# Design review: a two-helix minibinder against adenosylcobinamide kinase

The target was adenosylcobinamide kinase from Clostridia, an enzyme of cobalamin (vitamin B12) biosynthesis; the chain shown may be one domain of it.

Target sequence: MITLVTGGSGSGKSEYAEGLILDSPCSRRFYVATMIAYGKEGRDKVDRHRMLRRGKGFITIEKPRNVGEVMVGEYETDLSPSSRTGRALLLECVSNLAANEMFKEKGTGKEEGTQKEGTGKTEAGEQQGGPIQRLSHKIAEDIISLAGQVQDMVIVTNEVDRDGICYEPETMEYIRLMGCLNQKLASAADRVVEVVYGIPVLLKPSALGPAAIGSDFIRRECQGE

Starting binder sequence, 63 residues: LRRYFEDRGGISREEYRRYREERRRNFREFEESYRELKEEYENGGITEEEFRELFNEMINKYL

This is the structural model for those sequences.
């Protein structure tokens, strides 16, 4: 089962998402951390959280980019005939993962008018938003690769709420990337939950029936005003 | 939209509206902080690695 959990910073989304894994019948728990820590204080915070999660039976995998390279079976000492059965995975979070994927290519976006940095490399999609579509597809496929290795998966993300303001080009690219990526993930998920002030709100019920078609429909209703 | 607000698991329409306004404010603050971070990087005050690390912290703080 794939659950997508969305919400803002401080919404309670992390506590809710962890609770879903702890309440799962799966006893083998993985935590894929996409954040890059800054300085000693940042590392100390990450280490504290890793220790707390270890106390709850999580194996922590730090993977800021290319989460499709993760093979969770390599972190287990017990060889099981059924590699998916009894595994639960928490991916936290899509927002950091998307940024880490986008900014690794920051210097390659030079076009004819932006070649002052000395990198003349040009990819066809970089000019028209095609790179964003390819990147969203790549990240979504990486996450689906993780989901294929476990029985229960919880994916933590956020939605960027735009008020119609036009921001800097790089910020607009991030907004587009997150929008495209979240749409793909919501389509693949069996369940979508928004956490608002600590209250879980079901946006997408079980994938069976007419409502399962409506992950794009639900987004259009929310965007359509 | 009325249906979505009424079916949101005990959250009121007014509470959800305030939440969305808060989210928009937080994103504007994120953008302001991004501009400051970018300027510091461009002026040579931080490395590319530090830029990525601090950007990750900004995401966790505001988004």
């Amino acid at each position: 089962m794939i659950t997508l959990v969305t919400g803002g910073s401080g919404s309670g989304k992390s506590e809710y998402a962890e609770g879903l894994i702890l309440d799962s019948p799966c006893s083998r728990r993985f935590y894929v951390a996409t954040m890059i820590a800054y300085g000693k204080e940042g590392r100390d915070k990450v280490d504290r959280h890793r220790m707390l999660r270890r106390g709850k039976g999580f194996i922590t995998i730090e993977k800021p980019r290319n989460v499709g390279e993760v093979m969770v079976g390599e972190y287990e000492t017990d060889l099981s005939p059924s590699s998916r059965t009894g595994r639960a995975l928490l991916l936290e979070c899509v927002s950091n993962l998307a940024a880490n994927e986008m900014f690794k290519e920051k210097g390659t976006g030079k076009e004819e008018g932006t070649q002052k940095e000395g990198t003349g490399k040009t990819e066809a999609g970089e000019q028209q938003g095609g790179p964003i579509q390819r990147l969203s597809h790549k990240i979504a496929e990486d996450i689906i690769s993780l989901a294929g290795q476990v029985q229960d998966m919880v994916i933590v993300t956020n939605e960027v709420d735009r008020d119609g303001i036009c921001y800097e080009p790089e910020t607009m690219e991030y907004i587009r990337l997150m929008g495209c990526l979240n749409q793909k993930l919501a389509s693949a998920a069996d369940r979508v939950v928004e956490v608002v002030y600590g209250i879980p709100v079901l946006l997408k019920p079980s994938a069976l029936g007419p409502a399962a078609i409506g992950s794009d429909f639900i987004r259009r209703e929310c965007q359509g005003e | 939209l009325r249906r979505y607000f009424e079916d949101r698991g005990g959250i009121s329409r007014e509470e959800y509206r305030r939440y969305r306004e808060e989210r928009r404010r937080n994103f504007r603050e994120f953008e302001e902080s991004y501009r400051e971070l970018k300027e510091e990087y461009e002026n040579g005050g931080i490395t590319e690695e530090e830029f990525r690390e601090l950007f990750n912290e900004m995401i966790n703080k505001y988004l």

Structures and binding outcomes alike came from computer prediction; nothing was measured at the bench.

In the starting model, the binder laid two helices across the target. The first half of helix 1 ran beside the target's strand residues E194 to Y197 and the acidic loop around D161 and D163. Its second half faced the target helix carrying E168, E170, T171 and Y174. Helix 2 sat over the target's M35 to Y38 loop and the helix from S95 to F103, and the binder's C-terminus reached the target's S9 and N158. This starting design was the first current lead.

## Trial 1: R24K

The R24K variant showed essentially unchanged predicted binding to the target. Position 24 lies in helix 1, beside the target's acidic loop. R24 had rested against the target's D161 and D163 and formed a salt bridge with D161. K24 still lay against both aspartates, although the salt bridge was no longer seen. Lysine keeps the positive charge that suits this acidic patch, which may be why little changed. The current lead stayed as it was.

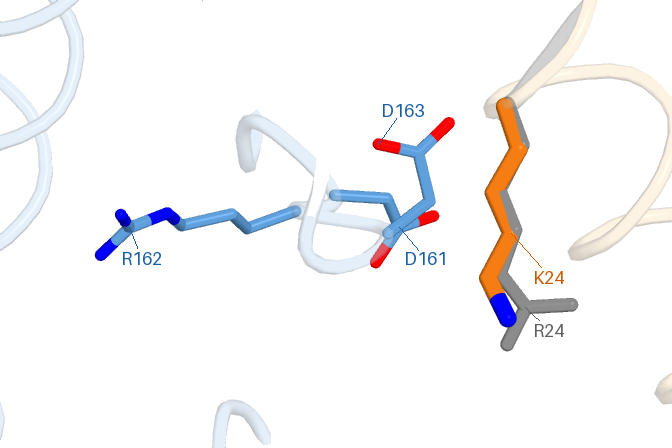
Close-up of R24K, with the old side chain in gray, the new one in orange and the target's D161, R162 and D163 in blue. Dashes in these pictures mark polar contacts in a single prediction; the text counts only contacts that most of the models share.

## Trial 2: I11Q

I11Q was predicted to make binding weaker. Position 11 is in the loop ahead of helix 1, where I11 had made a greasy contact with the target's V196. Q11 had no lasting contact with the target at all. A likely reason is that a polar side chain is a poor partner for a valine. The replacement was not carried forward.

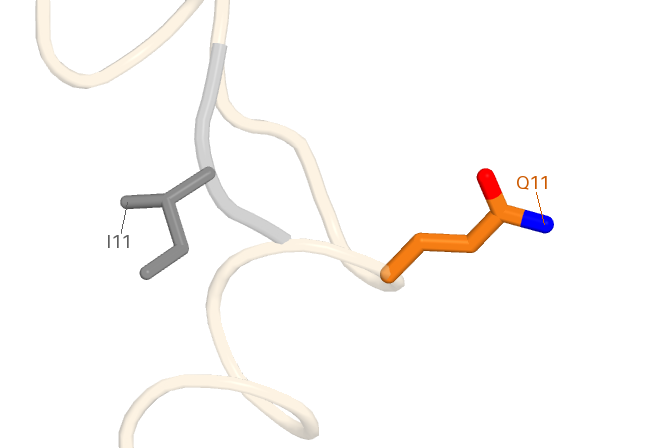
Close-up of I11Q, with the old binder laid onto the new pose and no target residue near enough to be drawn.

## Trial 3: L54E

With L54E in place, the binder was expected to bind the target about as before. Position 54 is in helix 2, where L54 had covered the target's Y38. E54 lost that contact, but neighboring binder residues stayed engaged there: E49 now lay against Y38, and the E53 side chain hydrogen-bonded to the backbone of the target's Y38 and G39. E50 let go of Y38, and elsewhere R20 lost its salt bridge with the target's E194. The new contacts around Y38 may have offset the lost leucine. The current lead kept L54.

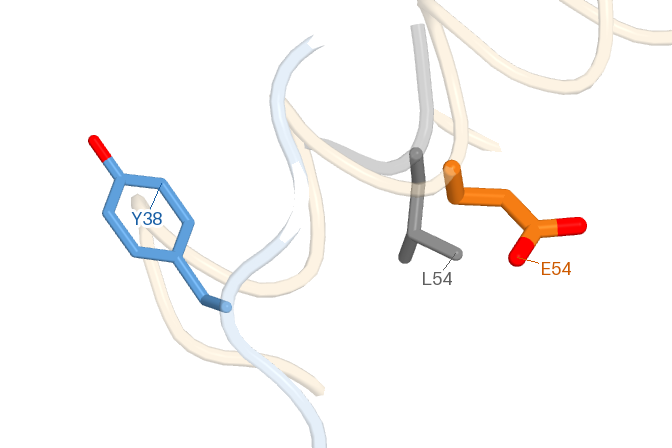
Close-up of L54E beside the target's Y38.

## Trial 4: E48H

The predicted effect of E48H on binding was positive. Position 48 is near the start of helix 2, and E48 had no lasting contact with the target. The H48 side chain hydrogen-bonded to the backbone of the target's F103 and lay against E105 and K106. The binder also shifted, bringing F30 and F55 against the target's Y174, while R24 moved off D161 and D163 and R20 lost its salt bridge with E194. The gain may reflect a side chain that can hydrogen-bond replacing one that did nothing at this spot. E48H was carried forward into a new current lead.

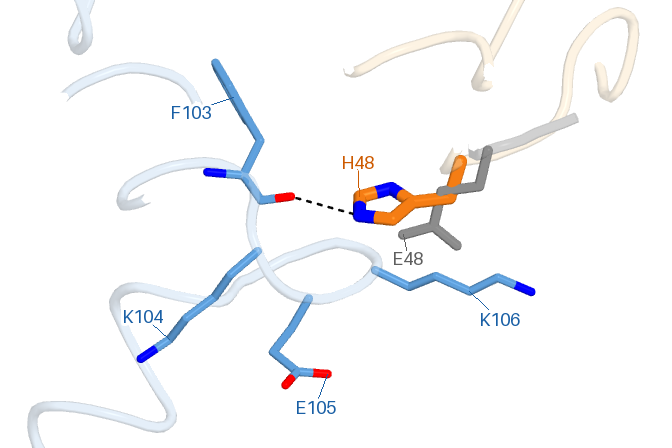
Close-up of E48H beside the target's F103, K104, E105 and K106.

## Trial 5: F30P and E31V

F30P and E31V together left the binder's predicted hold on the target far looser than the current lead's. Both positions are in the middle of helix 1. F30 had rested against the target's M172 and Y174, while E31 had no lasting contact in the current lead. With both replacements, the model could not settle on a reliable placement, so there were no new contacts to read. Proline tends to disrupt helices, which could account for much of this, but the pair was not separated. Neither was kept.

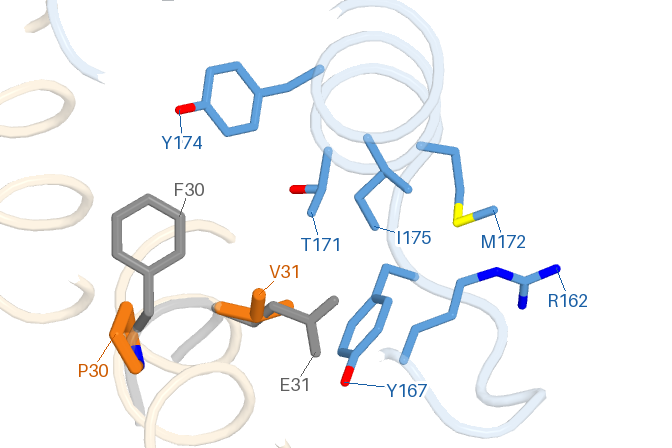
Close-up of F30P and E31V near the target's R162, Y167, T171, M172, Y174 and I175.

## Trial 6: I11L and F27G

Curator note: with I11L and F27G in place, the binder was predicted to bind the target worse. In the loop, L11 kept the contact with the target's V196 and added I199. In helix 1, F27 had lain against the target's R162, whereas G27 only grazed D161 and R162. The binder shifted, and Y19 lost its backbone hydrogen bond to the target's Y197, as H48 did its bond to the backbone of F103. Glycine's lack of a side chain may have hurt, but the trial cannot divide the blame. Both replacements were dropped.

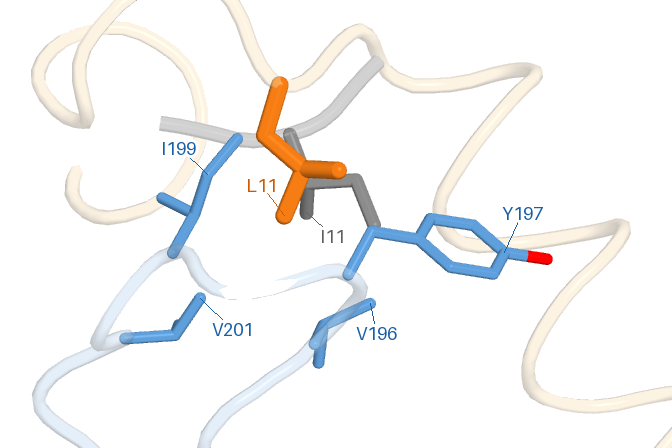
Close-up of I11L near the target's V196, Y197, I199 and V201.

## Trial 7: R52Y

The R52Y variant showed reduced predicted binding to the target. Position 52 is in helix 2, where R52 had lain against the target's F103 but close to R65, another positive charge. Y52 looked well placed: it touched the target's I36 and F103, and its side chain hydrogen-bonded to the backbone of F103. In the shifted pose, however, H48 lost its own hydrogen bond to that backbone and its contact with E105. The bulky tyrosine may have gained its place at the expense of H48. The current lead kept R52.

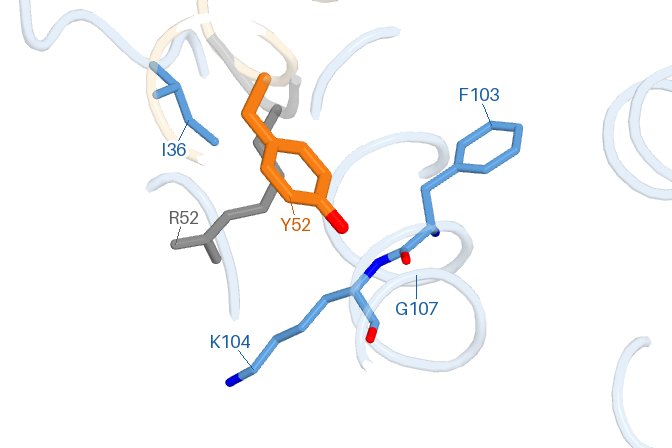
Close-up of R52Y near the target's I36, F103, K104 and G107.

## Trial 8: R52V

R52V was predicted to make binding stronger. At the same helix 2 position, V52 made only light contact with the target's I36, R65, N100 and F103. R24 returned to the target's D161 and D163, and F27 reached Y167, while F30 and I59 left Y174. Removing the positive charge near R65 may have helped, but R52Y had removed it too, so that cannot be the whole story. Unlike tyrosine, the smaller valine did not cost H48 its contacts. R52V joined E48H in the current lead.

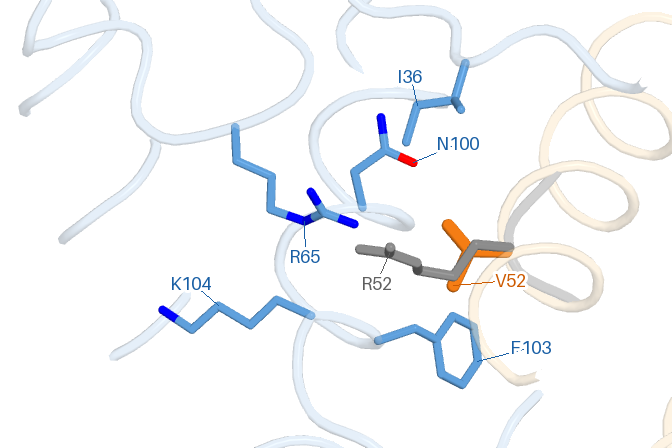
Close-up of R52V near the target's I36, R65, N100, F103 and K104.

## Trial 9: G9P

With G9P in place, the binder was expected to bind the target about as before. Position 9 is in the loop ahead of helix 1, and neither G9 nor P9 had a lasting contact with the target. Elsewhere, the binder's R8 came to rest against the target's V201 and I59 against Y174, with no clear benefit. A residue facing away from the target would be expected to matter little to binding. The current lead kept G9.

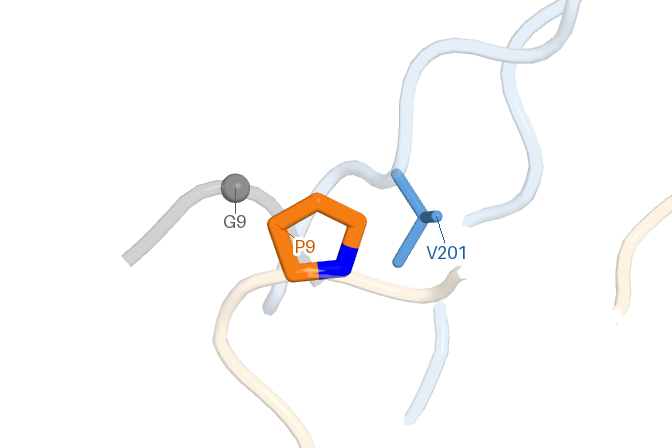
Close-up of G9P near the target's V201.

## Trial 10: I11F and K38H

The predicted effect of I11F and K38H on binding was negative. In the loop, F11 touched the target's V196, Y197 and I199, more than I11 had reached. Toward the end of helix 1, K38 had formed salt bridges with the target's E168 and E170, and H38 made no lasting contact. Y19 also lost its hydrogen bonds to the target's G8 and Y197. Losing a positive charge opposite two glutamates is a plausible cause, though the two replacements were never tested apart. Neither was carried forward.

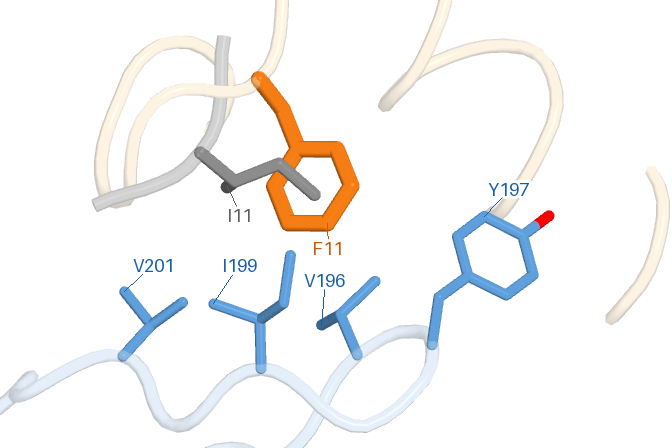
Close-up of I11F near the target's V196, Y197, I199 and V201.

## Trial 11: F51N

F51N left the predicted hold of the binder on the target far looser than the current lead's. Position 51 is in helix 2, where F51 sat against the target's F103. N51 made only slight contact with it. The pose shifted as well: Y19 lost its backbone hydrogen bond to the target's Y197 and R20 its salt bridge with D161, while F30 and I59 moved onto Y174. The likely reason is that a small polar side chain cannot replace one aromatic ring resting against another. The current lead kept F51.

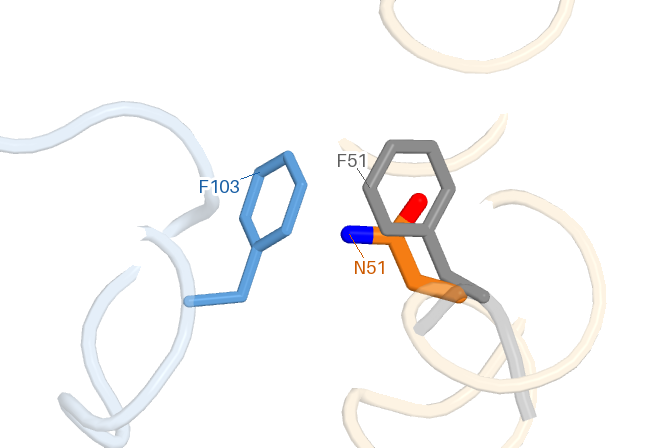
Close-up of F51N beside the target's F103.

## Trial 12: F5W

Curator note: with F5W in place, the binder was predicted to bind the target about the same. Position 5 is in the N-terminal loop, and neither F5 nor W5 had a lasting contact with the target. No other contact changed notably. Exchanging one large aromatic residue for another, away from the interface, would be expected to do little. The current lead kept F5.

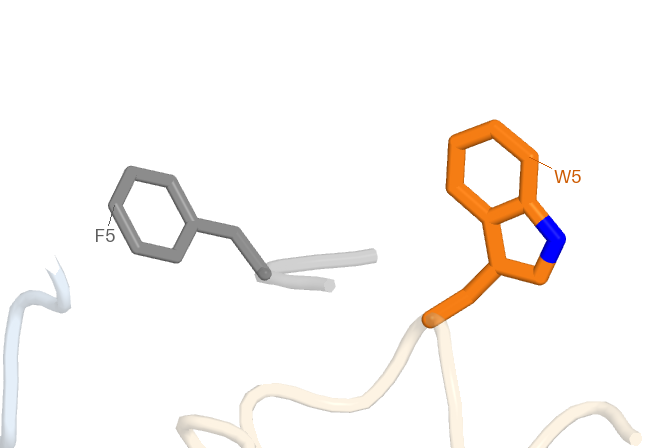
Close-up of F5W, with the old binder laid onto the new pose and no target residue near enough to be drawn.

## Trial 13: L63I

The L63I variant showed essentially unchanged predicted binding to the target. Position 63 is the binder's last residue, and L63 held on through its backbone, which hydrogen-bonded to the target's S9 and N158. I63 kept those bonds, and its side chain also lay against N158. Since the backbone did most of the work, a switch between similar greasy side chains probably mattered little. The current lead kept L63.

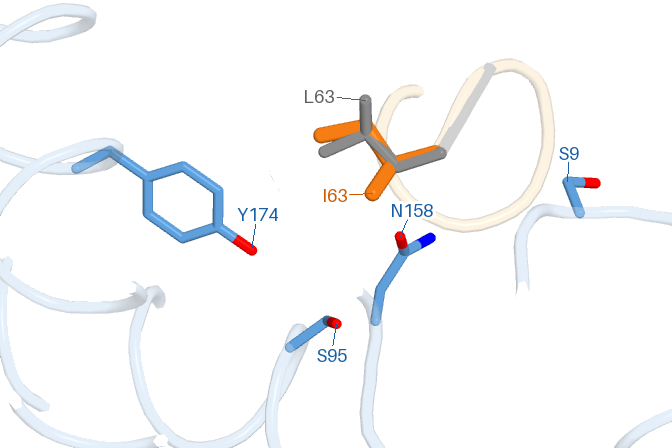
Close-up of L63I near the target's S9, S95, N158 and Y174.

## Trial 14: N56W

N56W was predicted to make binding far weaker. Position 56 is in helix 2, facing both the target's M35 to Y38 loop and its neighboring helix. The N56 side chain had hydrogen-bonded to the backbone of the target's I36 and to N96 and N100. W56 lay against M35, I36 and Y38 but made none of those bonds. The pose shifted, and R24 lost its salt bridge with the target's D161. Tryptophan's bulk and greasy surface probably could not make up for the lost polar contacts. The current lead kept N56.

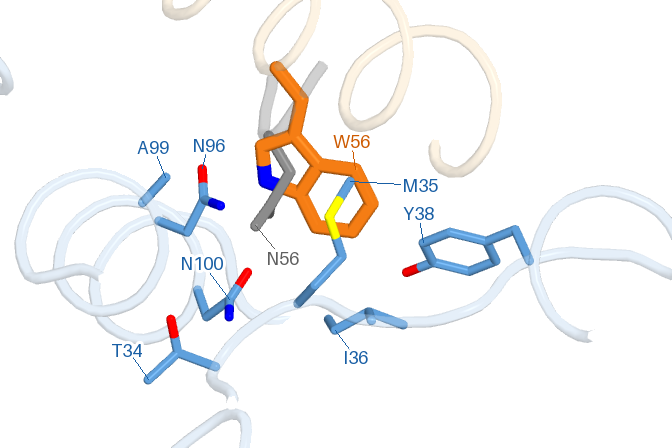
Close-up of N56W near the target's T34, M35, I36, Y38, N96, A99 and N100.

## Trial 15: Y4P

With Y4P in place, the binder was expected to bind the target about as before. Position 4 is in the N-terminal loop, and neither Y4 nor P4 had a lasting contact with the target. Farther away, F30 and I59 gained contact with the target's Y174, while R24 lost its hold on D161. These changes may have roughly balanced. The current lead kept Y4.

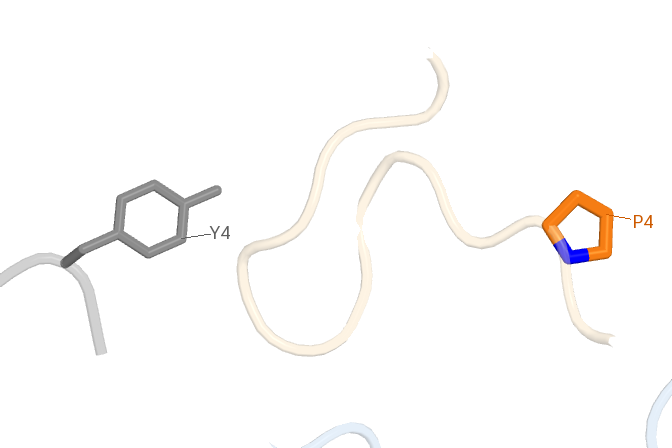
Close-up of Y4P, with the old binder laid onto the new pose and no target residue near enough to be drawn.

## Trial 16: Y19V and F51D

The predicted effect of Y19V and F51D on binding was strongly negative. In helix 1, Y19 had hydrogen-bonded to the backbone of the target's G8 and, through its own backbone, to Y197. V19 still lay against V196 and Y197, but those bonds were gone. In helix 2, D51 only brushed the target's F103, where F51 had sat firmly. F51N alone had already been predicted to be far worse, so losing the aromatic ring at 51 is a likely contributor. How much Y19V added is unknown. Neither replacement was kept.

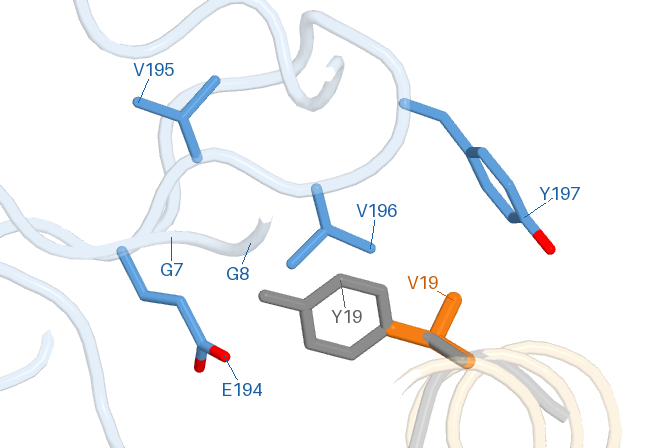
Close-up of Y19V near the target's G7, G8, E194, V195, V196 and Y197.

## Trial 17: F27M and F55Y

F27M and F55Y together left the predicted hold of the binder on the target tighter than the current lead's. In helix 1, M27 kept F27's contacts with the target's V160, Y167 and I175 but gave up T171. In helix 2, Y55 touched the same target residues as F55 had: A99, F103 and Y174. H48 also lost its contact with E105. The contacts do not explain the gain, and the trial cannot say which replacement supplied it. Both were carried forward.

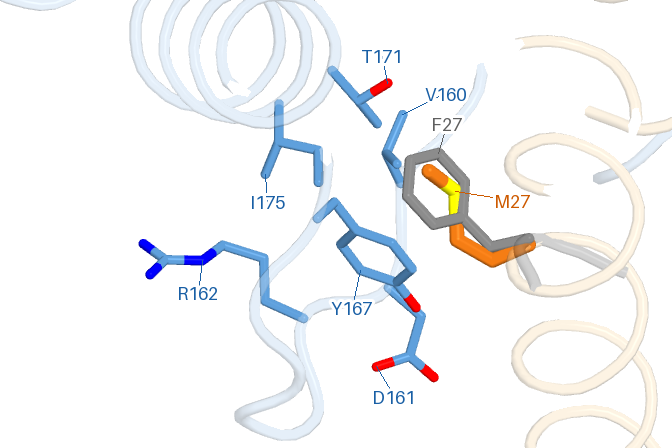
Close-up of F27M near the target's V160, D161, R162, Y167, T171 and I175.

## The final design

Final binder sequence: LRRYFEDRGGISREEYRRYREERRRNMREFEESYRELKEEYENGGITHEEFVELYNEMINKYL

This overall best design carried E48H, R52V, F27M and F55Y, and was predicted to bind far better than the starting design.

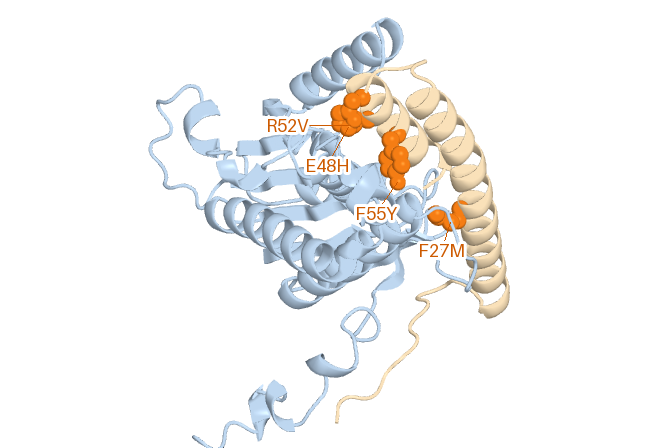
The whole final complex, with the target in pale blue, the binder in pale orange and the side chains that differ from the start as orange spheres.

## What this target wants from a binder

The predictions favor a firm anchor from helix 2. Position 51 needs an aromatic side chain against the target's F103: asparagine alone was far worse, and aspartate was also far worse in a pair. Position 56 needs a compact polar residue, since asparagine bonds with I36, N96 and N100 in a way tryptophan did not. Histidine is favored over glutamate at 48, beside the F103 backbone. At 52, a small greasy residue is favored over arginine, whereas tyrosine was worse.

For helix 1, the predictions favor positive charge facing the target's acidic residues. Arginine and lysine looked interchangeable at 24, and keeping lysine at 38 is sensible, though histidine there was tested only alongside I11F. Tyrosine at 19 is worth keeping for its hydrogen bonds, with the same caution about a paired trial. Position 27 accepted methionine in a favorable pair, while glycine was part of an unfavorable one.

In the loop, position 11 should stay greasy, because glutamine was worse. Leucine and phenylalanine there remain unresolved, as each was tried only with a second replacement. Proline in the middle of helix 1 is best avoided, although that evidence also comes from a pair.

Positions 4, 5 and 9 touched nothing lasting and tolerated the changes tried, as did 54 and 63 at the interface. The predictions suggest spending effort elsewhere, and judging a new contact by whether its neighbors keep theirs.